# Mutating a nanobody against PqqD

The target is coenzyme PQQ synthesis protein D (PqqD) from Streptosporangiaceae.

Target sequence: MSYVRHPQVLWDDVDGQLVLCHTETAQYYELNPMGEKLWRACDGIDLEAMTRLLAETHPEVDLASLAGDVRSYVATLLEENLLCLREG

Starting nanobody, numbered sequentially along the chain like the target: QVQLQESGGGLVQAGGSLRLSCAKSGRTLSTNVIGWFRQAPGKEREFVAAIRWYSGSTNYADSVKGRFTILRDKGMNTAYLQMNSLEPEDTAVYYCAASKDLPPPGGEYDFWGQGTQVTVSS

Modelled complex:
């Protein structure tokens, strides 16, 4: 399974934070540094690759624990309709 | 911007229990970690416990392991510190803190509450 950004979500940097606007719901979101890095990479990436991406900048975090954080954060993004699943 | 407000402190006898709350305001996707720290008079602030907001994964200082439990309720946007088997050495001002990143357990946090006093009498 891989993840892509929802096509109706606009985003921009505001004061060094990534801000998302879902144009269908008019909801705004501020992403944290982890979320921003994942968001920029969501062009057909899977959870394992997302975890490896974050591990590069968080070497002190246990890999299994980081994978859990990624999975839970991505699930939240899906619940908010900010990401879409792409199946083969 | 995250704002934090602690509550639940007070006076309790040794062996007793207290539950601290930390109400968090702000955007749902901005906080990765909530931590509890404490500072007794004349001592440096020390790490007590932390919880990763999304996964629920926890870390504890050795001095509180088995006695304290950190919890969070994403729906209520609130973190809790359940403190059992309290000892006089647990007397301190307890602070809630939030980070937008994944700091190490005793690391740097971005936002801090005002603190709530916990006093354990013998």
């Amino acid at each position: 399974m891989s993840y892509v950004r929802h096509p109706q979500v606009l985003w921009d940097d505001v004061d060094g934070q990534l801000v998302l606007c879902h144009t269908e719901t008019a909801q705004y979101y501020e992403l944290n540094p982890m979320g921003e890095k994942l968001w920029r990479a969501c062009d057909g990436i899977d959870l394992e690759a997302m975890t490896r991406l974050l591990a590069e900048t968080h070497p002190e975090v246990d890999l299994a624990s980081l994978a859990g954080d990624v999975r839970s954060y991505v699930a939240t993004l899906l619940e908010e309709n900010l990401l879409c699943l792409r199946e083969g | 911007q995250v704002q934090l407000q602690e509550s639940g402190g007070g006076l309790v006898q040794a062996g007793g229990s207290l539950r601290l709350s930390c109400a968090k305001s702000g955007r749902t996707l901005s906080t990765n970690v909530i931590g509890w720290f404490r500072q007794a008079p004349g001592k440096e602030r020390e790490f007590v416990a932390a919880i990763r907001w999304y996964s629920g994964s926890t870390n504890y200082a050795d001095s509180v392991k088995g006695r304290f439990t950190i919890l969070r309720d994403k729906g209520m946007n609130t973190a809790y510190l359940q403190m059992n088997s309290l000892e006089p050495e647990d007397t301190a001002v307890y602070y809630c803190a939030a980070s937008k990143d994944l700091p190490p357990p005793g690391g740097e946090y971005d936002f801090w509450g005002q603190g709530t006093q916990v006093t354990v009498s013998s």

Every structure and every effect on binding described here is a computed prediction, not a measurement.

## Step 1: T31K + D101V

The mutations replace binder Thr31 in CDR1 and Asp101 in CDR3, whose contacts are unknown because the starting design has no reliable placement on the target. The variant is predicted to bind more loosely than the start. It also lacks a clear pose, so contacts cannot explain the drop.

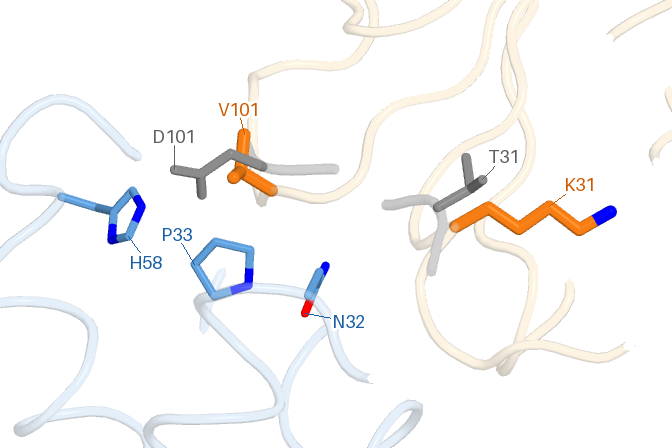
T31K + D101V near target Asn32, Pro33 and His58, with old side chains gray, new ones orange and target residues blue. Each close-up shows one of several predicted models, with close polar atoms joined by dashes; the text counts only contacts that most of the models share.

## Step 2: S55P + D101L

Binder Ser55 in CDR2 becomes a rigid proline and Asp101 loses its charge; neither has known partners. With these mutations, binding is predicted to weaken. The placement stays uncertain, and the start is kept.

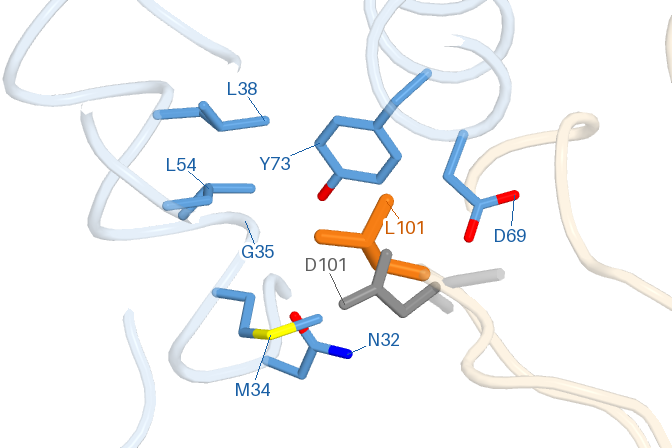
D101L near target Asn32, Met34, Asp69 and Tyr73, with the old binder laid onto the new pose.

## Step 3: L29Y + D101S

Binder Leu29 in CDR1 turns aromatic and Asp101 shrinks, again with no established contacts to compare. For this pair, the model expects binding to fall. Every replacement of Asp101 has accompanied a loss, though always alongside another mutation and without a pose to interpret.

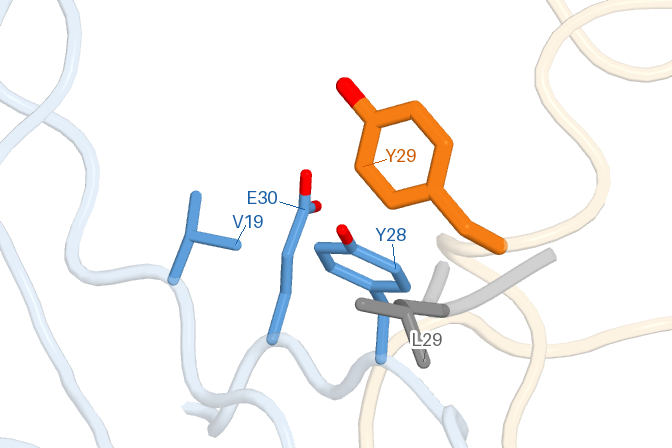
L29Y near target Val19, Tyr28 and Glu30, with the old binder superimposed on the new pose.

## Step 4: L29R + N32S

Both mutations fall in CDR1, where binder Leu29 and Asn32 have no defined partners. Against the start, the variant loses on predicted affinity. No dependable binding mode emerges to suggest why.

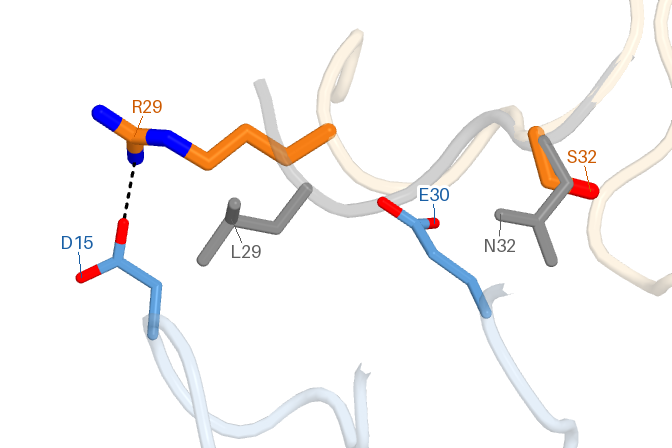
L29R + N32S near target Asp15 and Glu30, with the old binder overlaid on the new pose.

## Step 5: R27M + R52L

Binder Arg27 in CDR1 and Arg52 in CDR2, their contacts unknown, become hydrophobic. The predicted result is a looser binder. Removing positive charge may be unhelpful against this acidic target, but there is no trustworthy pose to support the idea.

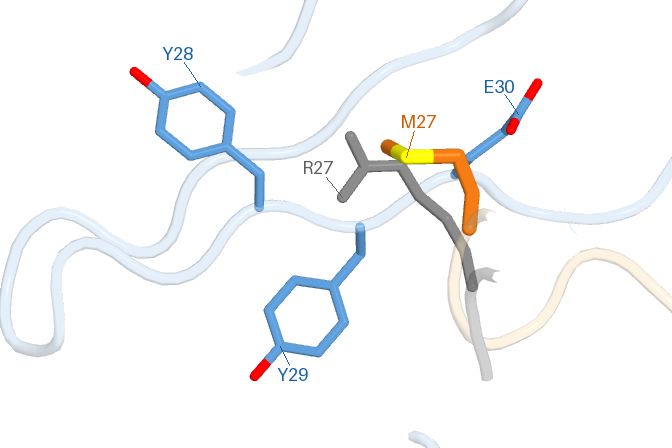
R27M beside target Tyr28, Tyr29 and Glu30.

## Step 6: N32K + K100Y

The binder gains a lysine in place of Asn32 and gives up Lys100 in CDR3; neither old residue has assignable contacts. If both mutations are introduced, binding is expected to weaken. The complex remains unresolved, as does the cause.

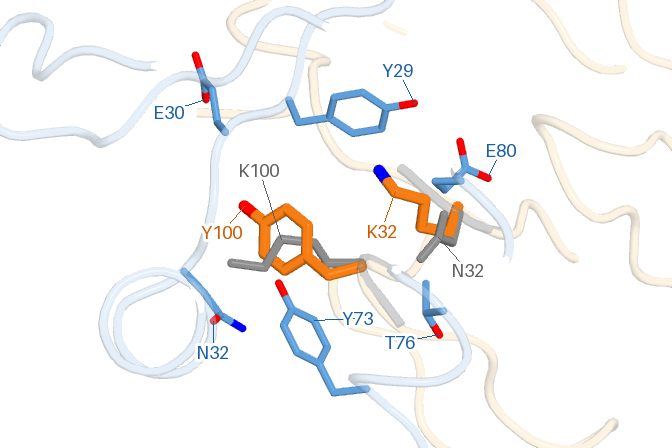
N32K + K100Y near target Glu30, Asn32, Tyr73 and Glu80, with the old binder laid onto the new pose.

## Step 7: T31A + L102F

Binder Thr31 is trimmed and Leu102 in CDR3 enlarged, both without known partners. Here the model expects binding to hold. Ala31 grazes target Asn32, and Phe102 rests against target His58 and Asp69. These contacts bring no clear advantage, so the start remains the best design so far.

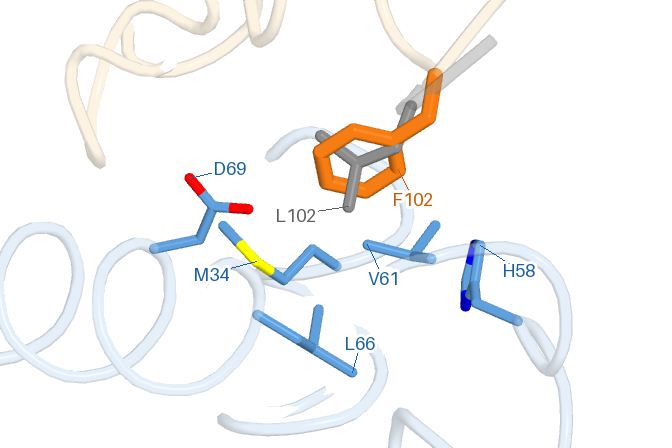
L102F among target Met34, His58, Val61, Leu66 and Asp69.

## Step 8: R52N + S55T

Binder Arg52 and Ser55, still unplaced, are replaced by neutral polar residues. The variant roughly ties with the start on predicted affinity. It finds no convincing pose either and is not carried forward.

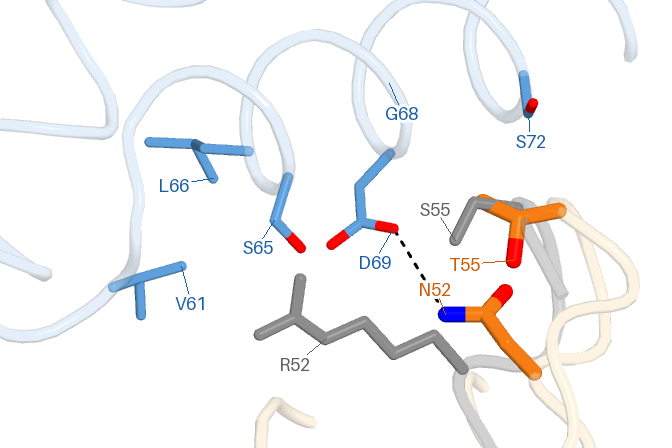
R52N + S55T near target Ser65, Gly68, Asp69 and Ser72.

## Step 9: Y54F + S55Y

In CDR2, where contacts are undefined, binder Tyr54 loses its hydroxyl and Ser55 gains a ring. The variant is predicted to bind far more tightly and becomes the best design so far.

The nanobody now has a defined pose. Phe54 lies against target Ser72, Tyr73 and Thr76, with a backbone hydrogen bond to Ser72, while Tyr55 covers target Ser65, Gly68 and Asp69. The small glycine and serines on this helix probably leave a shallow surface that suits flat rings. Neither mutation can be credited alone.

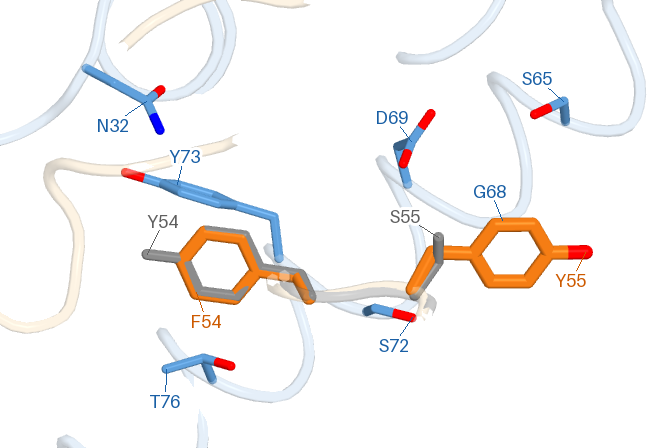
Y54F + S55Y beside target Ser65, Gly68, Asp69, Ser72, Tyr73 and Thr76.

## Step 10: N32F + K100S

Binder Asn32 hydrogen-bonds to the target's own Asn32, and Lys100 only brushes target Gln17, Asn32 and Pro33. With both replaced, binding is predicted to weaken.

Phe32 meets target Asn32, Met34 and Tyr73, and the Ser100 backbone bonds to target Asn32. However, binder Leu29 loses its backbone hydrogen bonds to target Asn32 and its contact with Thr76. Loosening CDR1 may cost more than the new packing supplies.

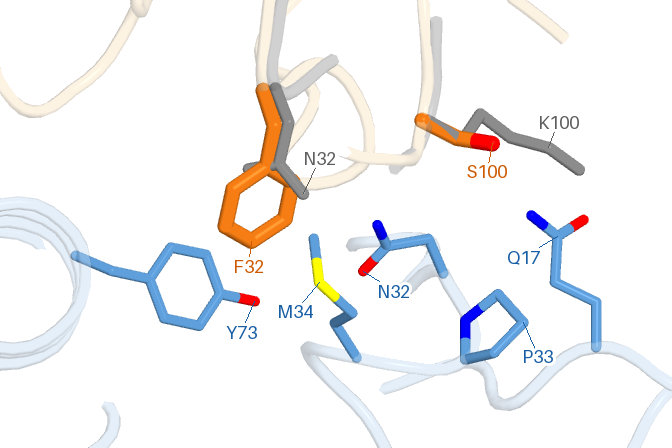
N32F + K100S near target Gln17, Asn32, Pro33, Met34 and Tyr73.

## Step 11: R27Q + L29M

Binder Arg27 leans on target Tyr29 and Glu30. Leu29 nestles among target Tyr29, Leu31, Tyr73, Thr76 and Leu77, its backbone bonded to target Asn32 and Tyr73. For this pair, the model expects binding to hold, and it is not kept.

Both new residues lose target Tyr29 but retain the other contacts, and binder Asp101 picks up target His58. Methionine seems able to fill the same hydrophobic patch as leucine.

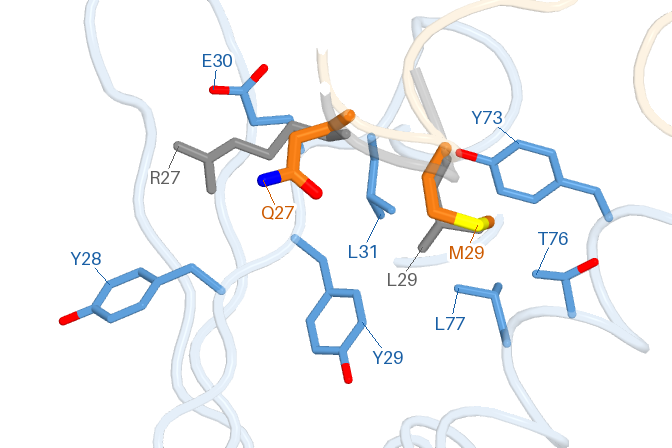
R27Q + L29M near target Tyr29, Glu30, Leu31, Tyr73 and Leu77.

## Step 12: N32L + F54D

Binder Asn32 bonds to target Asn32, and Phe54 covers target Ser72, Tyr73 and Thr76. Against the best design so far, the variant loses heavily on predicted affinity. The defined pose disappears. Aspartate probably cannot replace the ring's packing and brings negative charge near target Asp69, although N32L may contribute.

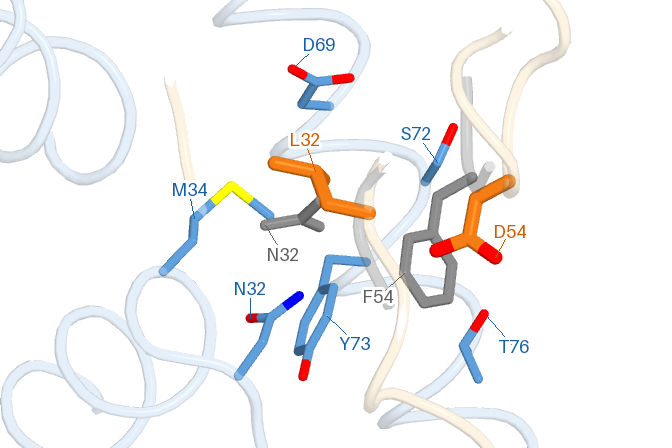
N32L + F54D near target Asn32, Asp69, Ser72, Tyr73 and Thr76.

## Step 13: R27M + F54S

This step replaces binder Arg27, which touches target Tyr29 and Glu30, and again removes the Phe54 ring from the helix. The binder is expected to be far looser. It can no longer be placed reliably. Since neutral serine fares as badly as aspartate, the missing ring is a plausible shared cause, though neither step isolates it.

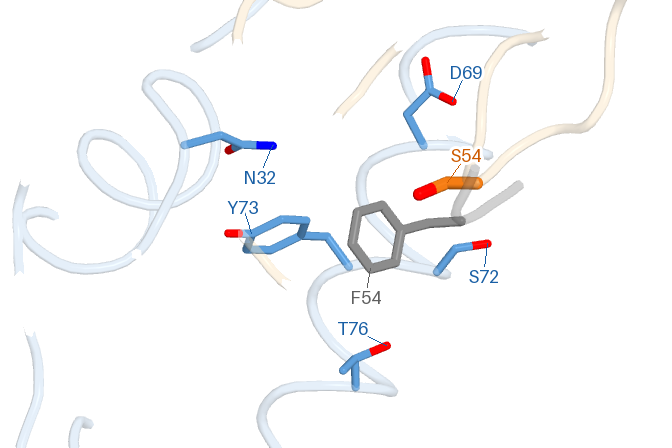
F54S beside target Asp69, Ser72, Tyr73 and Thr76.

## Step 14: N32D + Y55Q

Binder Asn32 bonds to target Asn32, while Tyr55 spans target Ser65, Gly68 and Asp69. If these mutations are introduced, binding is expected to weaken.

Asp32 keeps the hydrogen bond, but Gln55 reaches only Gly68. Binder Leu29 loses target Leu77 and a backbone bond to target Asn32, and Leu102 leaves target His58. Reduced coverage of the helix may unsettle the other loops.

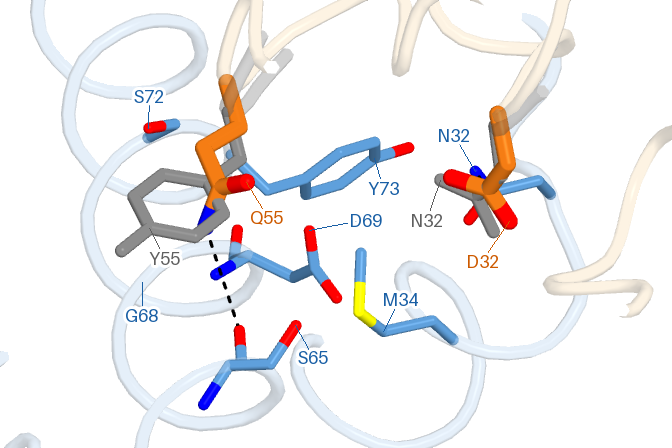
N32D + Y55Q near target Asn32, Ser65, Gly68 and Asp69.

## Step 15: N32L + L102F

Binder Asn32 has its bond to target Asn32, and Leu102 sits against target His58, Val61 and Asp69. For this pair, the model expects binding to fall.

Leu32 trades the hydrogen bond for packing against target Asn32 and Met34. Phe102 keeps leucine's partners and adds target Met34 and Leu66. The wider contact does not explain a loss; the missing hydrogen bond or crowding around Met34 might.

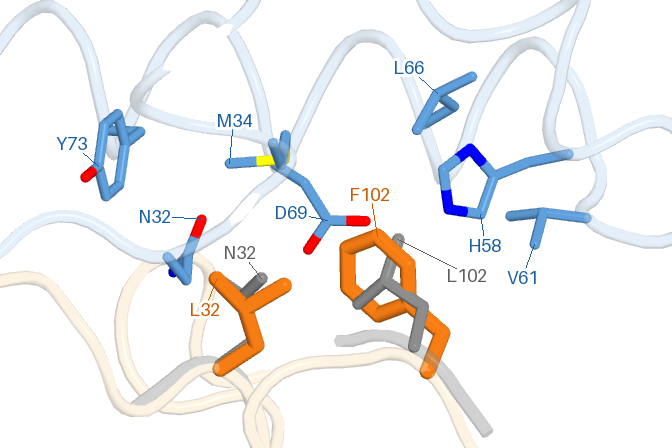
N32L + L102F among target Asn32, Met34, His58, Val61 and Leu66.

## Step 16: Y55N + K100L

Binder Tyr55 lies over target Ser65, Gly68 and Asp69, and Lys100 skims target Gln17, Asn32 and Pro33. Against the best design so far, the variant loses on predicted affinity.

Asn55 hydrogen-bonds to Asp69 but gives up the ring's packing, while Leu100 stays peripheral. Binder Ser30 gains a backbone bond to target Asn32, and Leu29 loses its packing against target Tyr73. As in step 14, a polar amide seems a poor substitute for the ring.

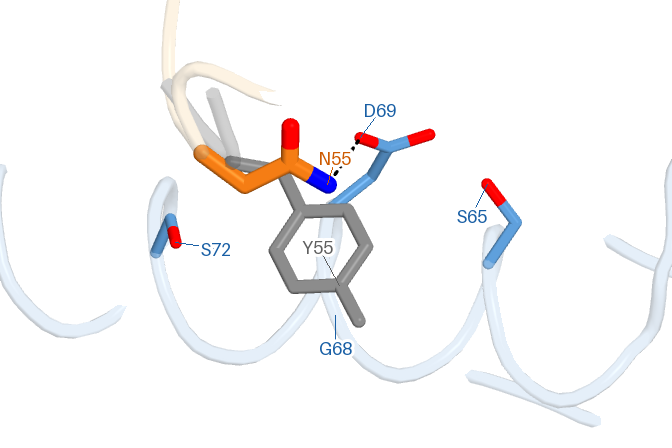
Y55N beside target Ser65, Gly68, Asp69 and Ser72.

## Step 17: L29M + T31I

Binder Leu29 occupies the patch around target Leu31, Tyr73, Thr76 and Leu77, and Thr31 just reaches target Asn32. The variant is predicted to bind far more tightly, and both mutations are carried forward.

Met29 lets go of target Tyr29, keeps the patch and its backbone bonds, and adds a backbone-to-backbone bond with target Glu30. Ile31 still only grazes target Asn32. L29M brought no gain in step 11, so either Ile31 helps, perhaps by shaping the loop, or R27Q masked a benefit there.

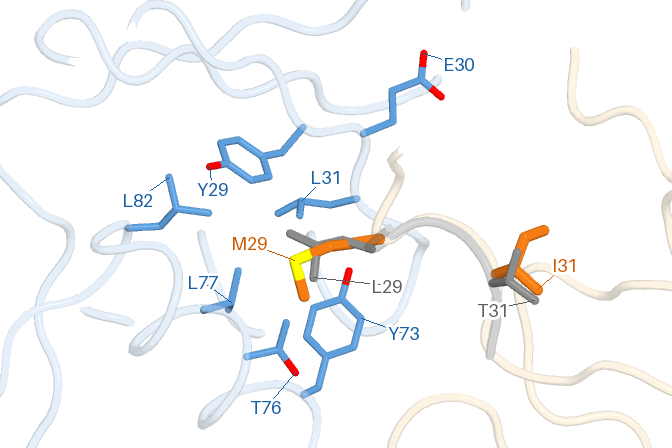
L29M + T31I near target Glu30, Leu31, Tyr73, Thr76 and Leu77.

## Step 18: N32F + K100S

The pair from step 10 returns on the new background, where binder Asn32 bonds to target Asn32 and Lys100 to target Gln17. With it introduced, binding is predicted to weaken sharply.

Phe32 again meets target Asn32, Met34 and Tyr73, and the backbones of Ser100 and Ser30 bond to target Asn32. Meanwhile, Met29 loses backbone bonds to target Asn32 and Tyr73, and Ser30 its backbone pairing with target Glu30. Disturbed CDR1 anchoring is again the likely cost.

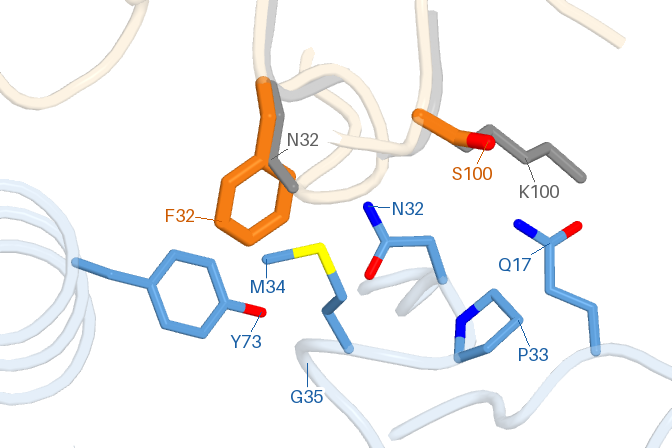
N32F + K100S near target Gln17, Asn32, Met34, Gly35 and Tyr73.

## Step 19: N32F + V33A

Binder Asn32 bonds to target Asn32, while neighbouring Val33 makes no consistent contact. For this pair, the model expects binding to rise, and it is kept.

Phe32 now rests on target Met34 and Asp69, and Ala33 has no regular partner. Binder Leu102 gains target Leu66. Met29 loses its bond to target Glu30 and Asp101 its bond to target His58, but Met29 stays bonded to target Asn32 and Tyr73. The smaller Ala33 may let the ring settle differently, or retaining Lys100 may be what separates this from steps 10 and 18.

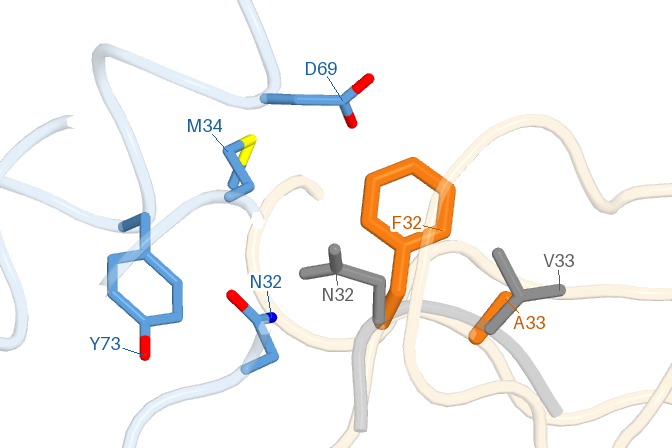
N32F + V33A near target Asn32, Met34, Asp69 and Tyr73.

## The final design

The best design overall carries L29M + T31I + N32F + V33A + Y54F + S55Y. It is predicted to bind far better than the start, with a confidently modelled interface.

Final sequence: QVQLQESGGGLVQAGGSLRLSCAKSGRTMSIFAIGWFRQAPGKEREFVAAIRWFYGSTNYADSVKGRFTILRDKGMNTAYLQMNSLEPEDTAVYYCAASKDLPPPGGEYDFWGQGTQVTVSS

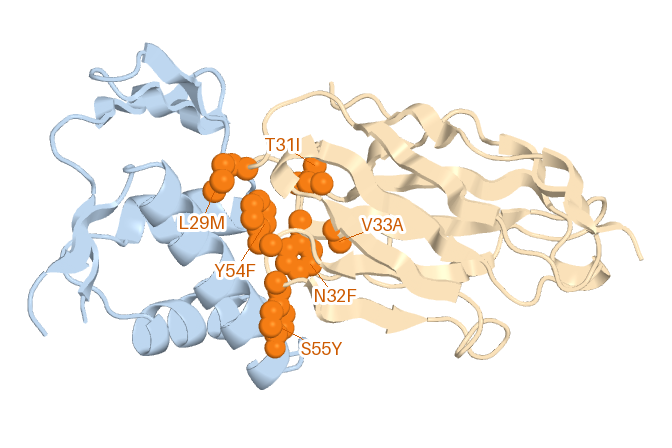
The final complex, with the target pale blue, the binder pale orange and side chains that differ from the start as orange spheres.

## What this target wants from a binder

The predictions favor aromatic rings at binder positions 54 and 55, lying along the target helix from Ser65 to Thr76. In CDR1 they favor a flexible hydrophobic residue at 29, here methionine, against target Leu31, Tyr73, Thr76 and Leu77, with its backbone bonded to target Asn32 and Tyr73. Its gain comes together with Ile31. Phenylalanine at binder position 32, over target Met34 and Asp69, is favored only in the variant with Ala33 and Lys100.

Around this core, binder Arg52 forms a salt bridge with target Asp69 and a hydrogen bond to Ser65. Binder Arg27 engages target Tyr28 and Glu30, Asp101 touches target Pro33, and Leu102 meets target His58 and Leu66. No variant replacing these residues improves predicted binding.

The predictions disfavor smaller polar residues in place of either CDR2 ring, especially at 54, and added packing that costs position 29 its backbone pairing with target Asn32. Every variant lacking Lys100 is also predicted to fare worse. Because all mutations come in pairs, these preferences are firmer for the combinations than for any single residue.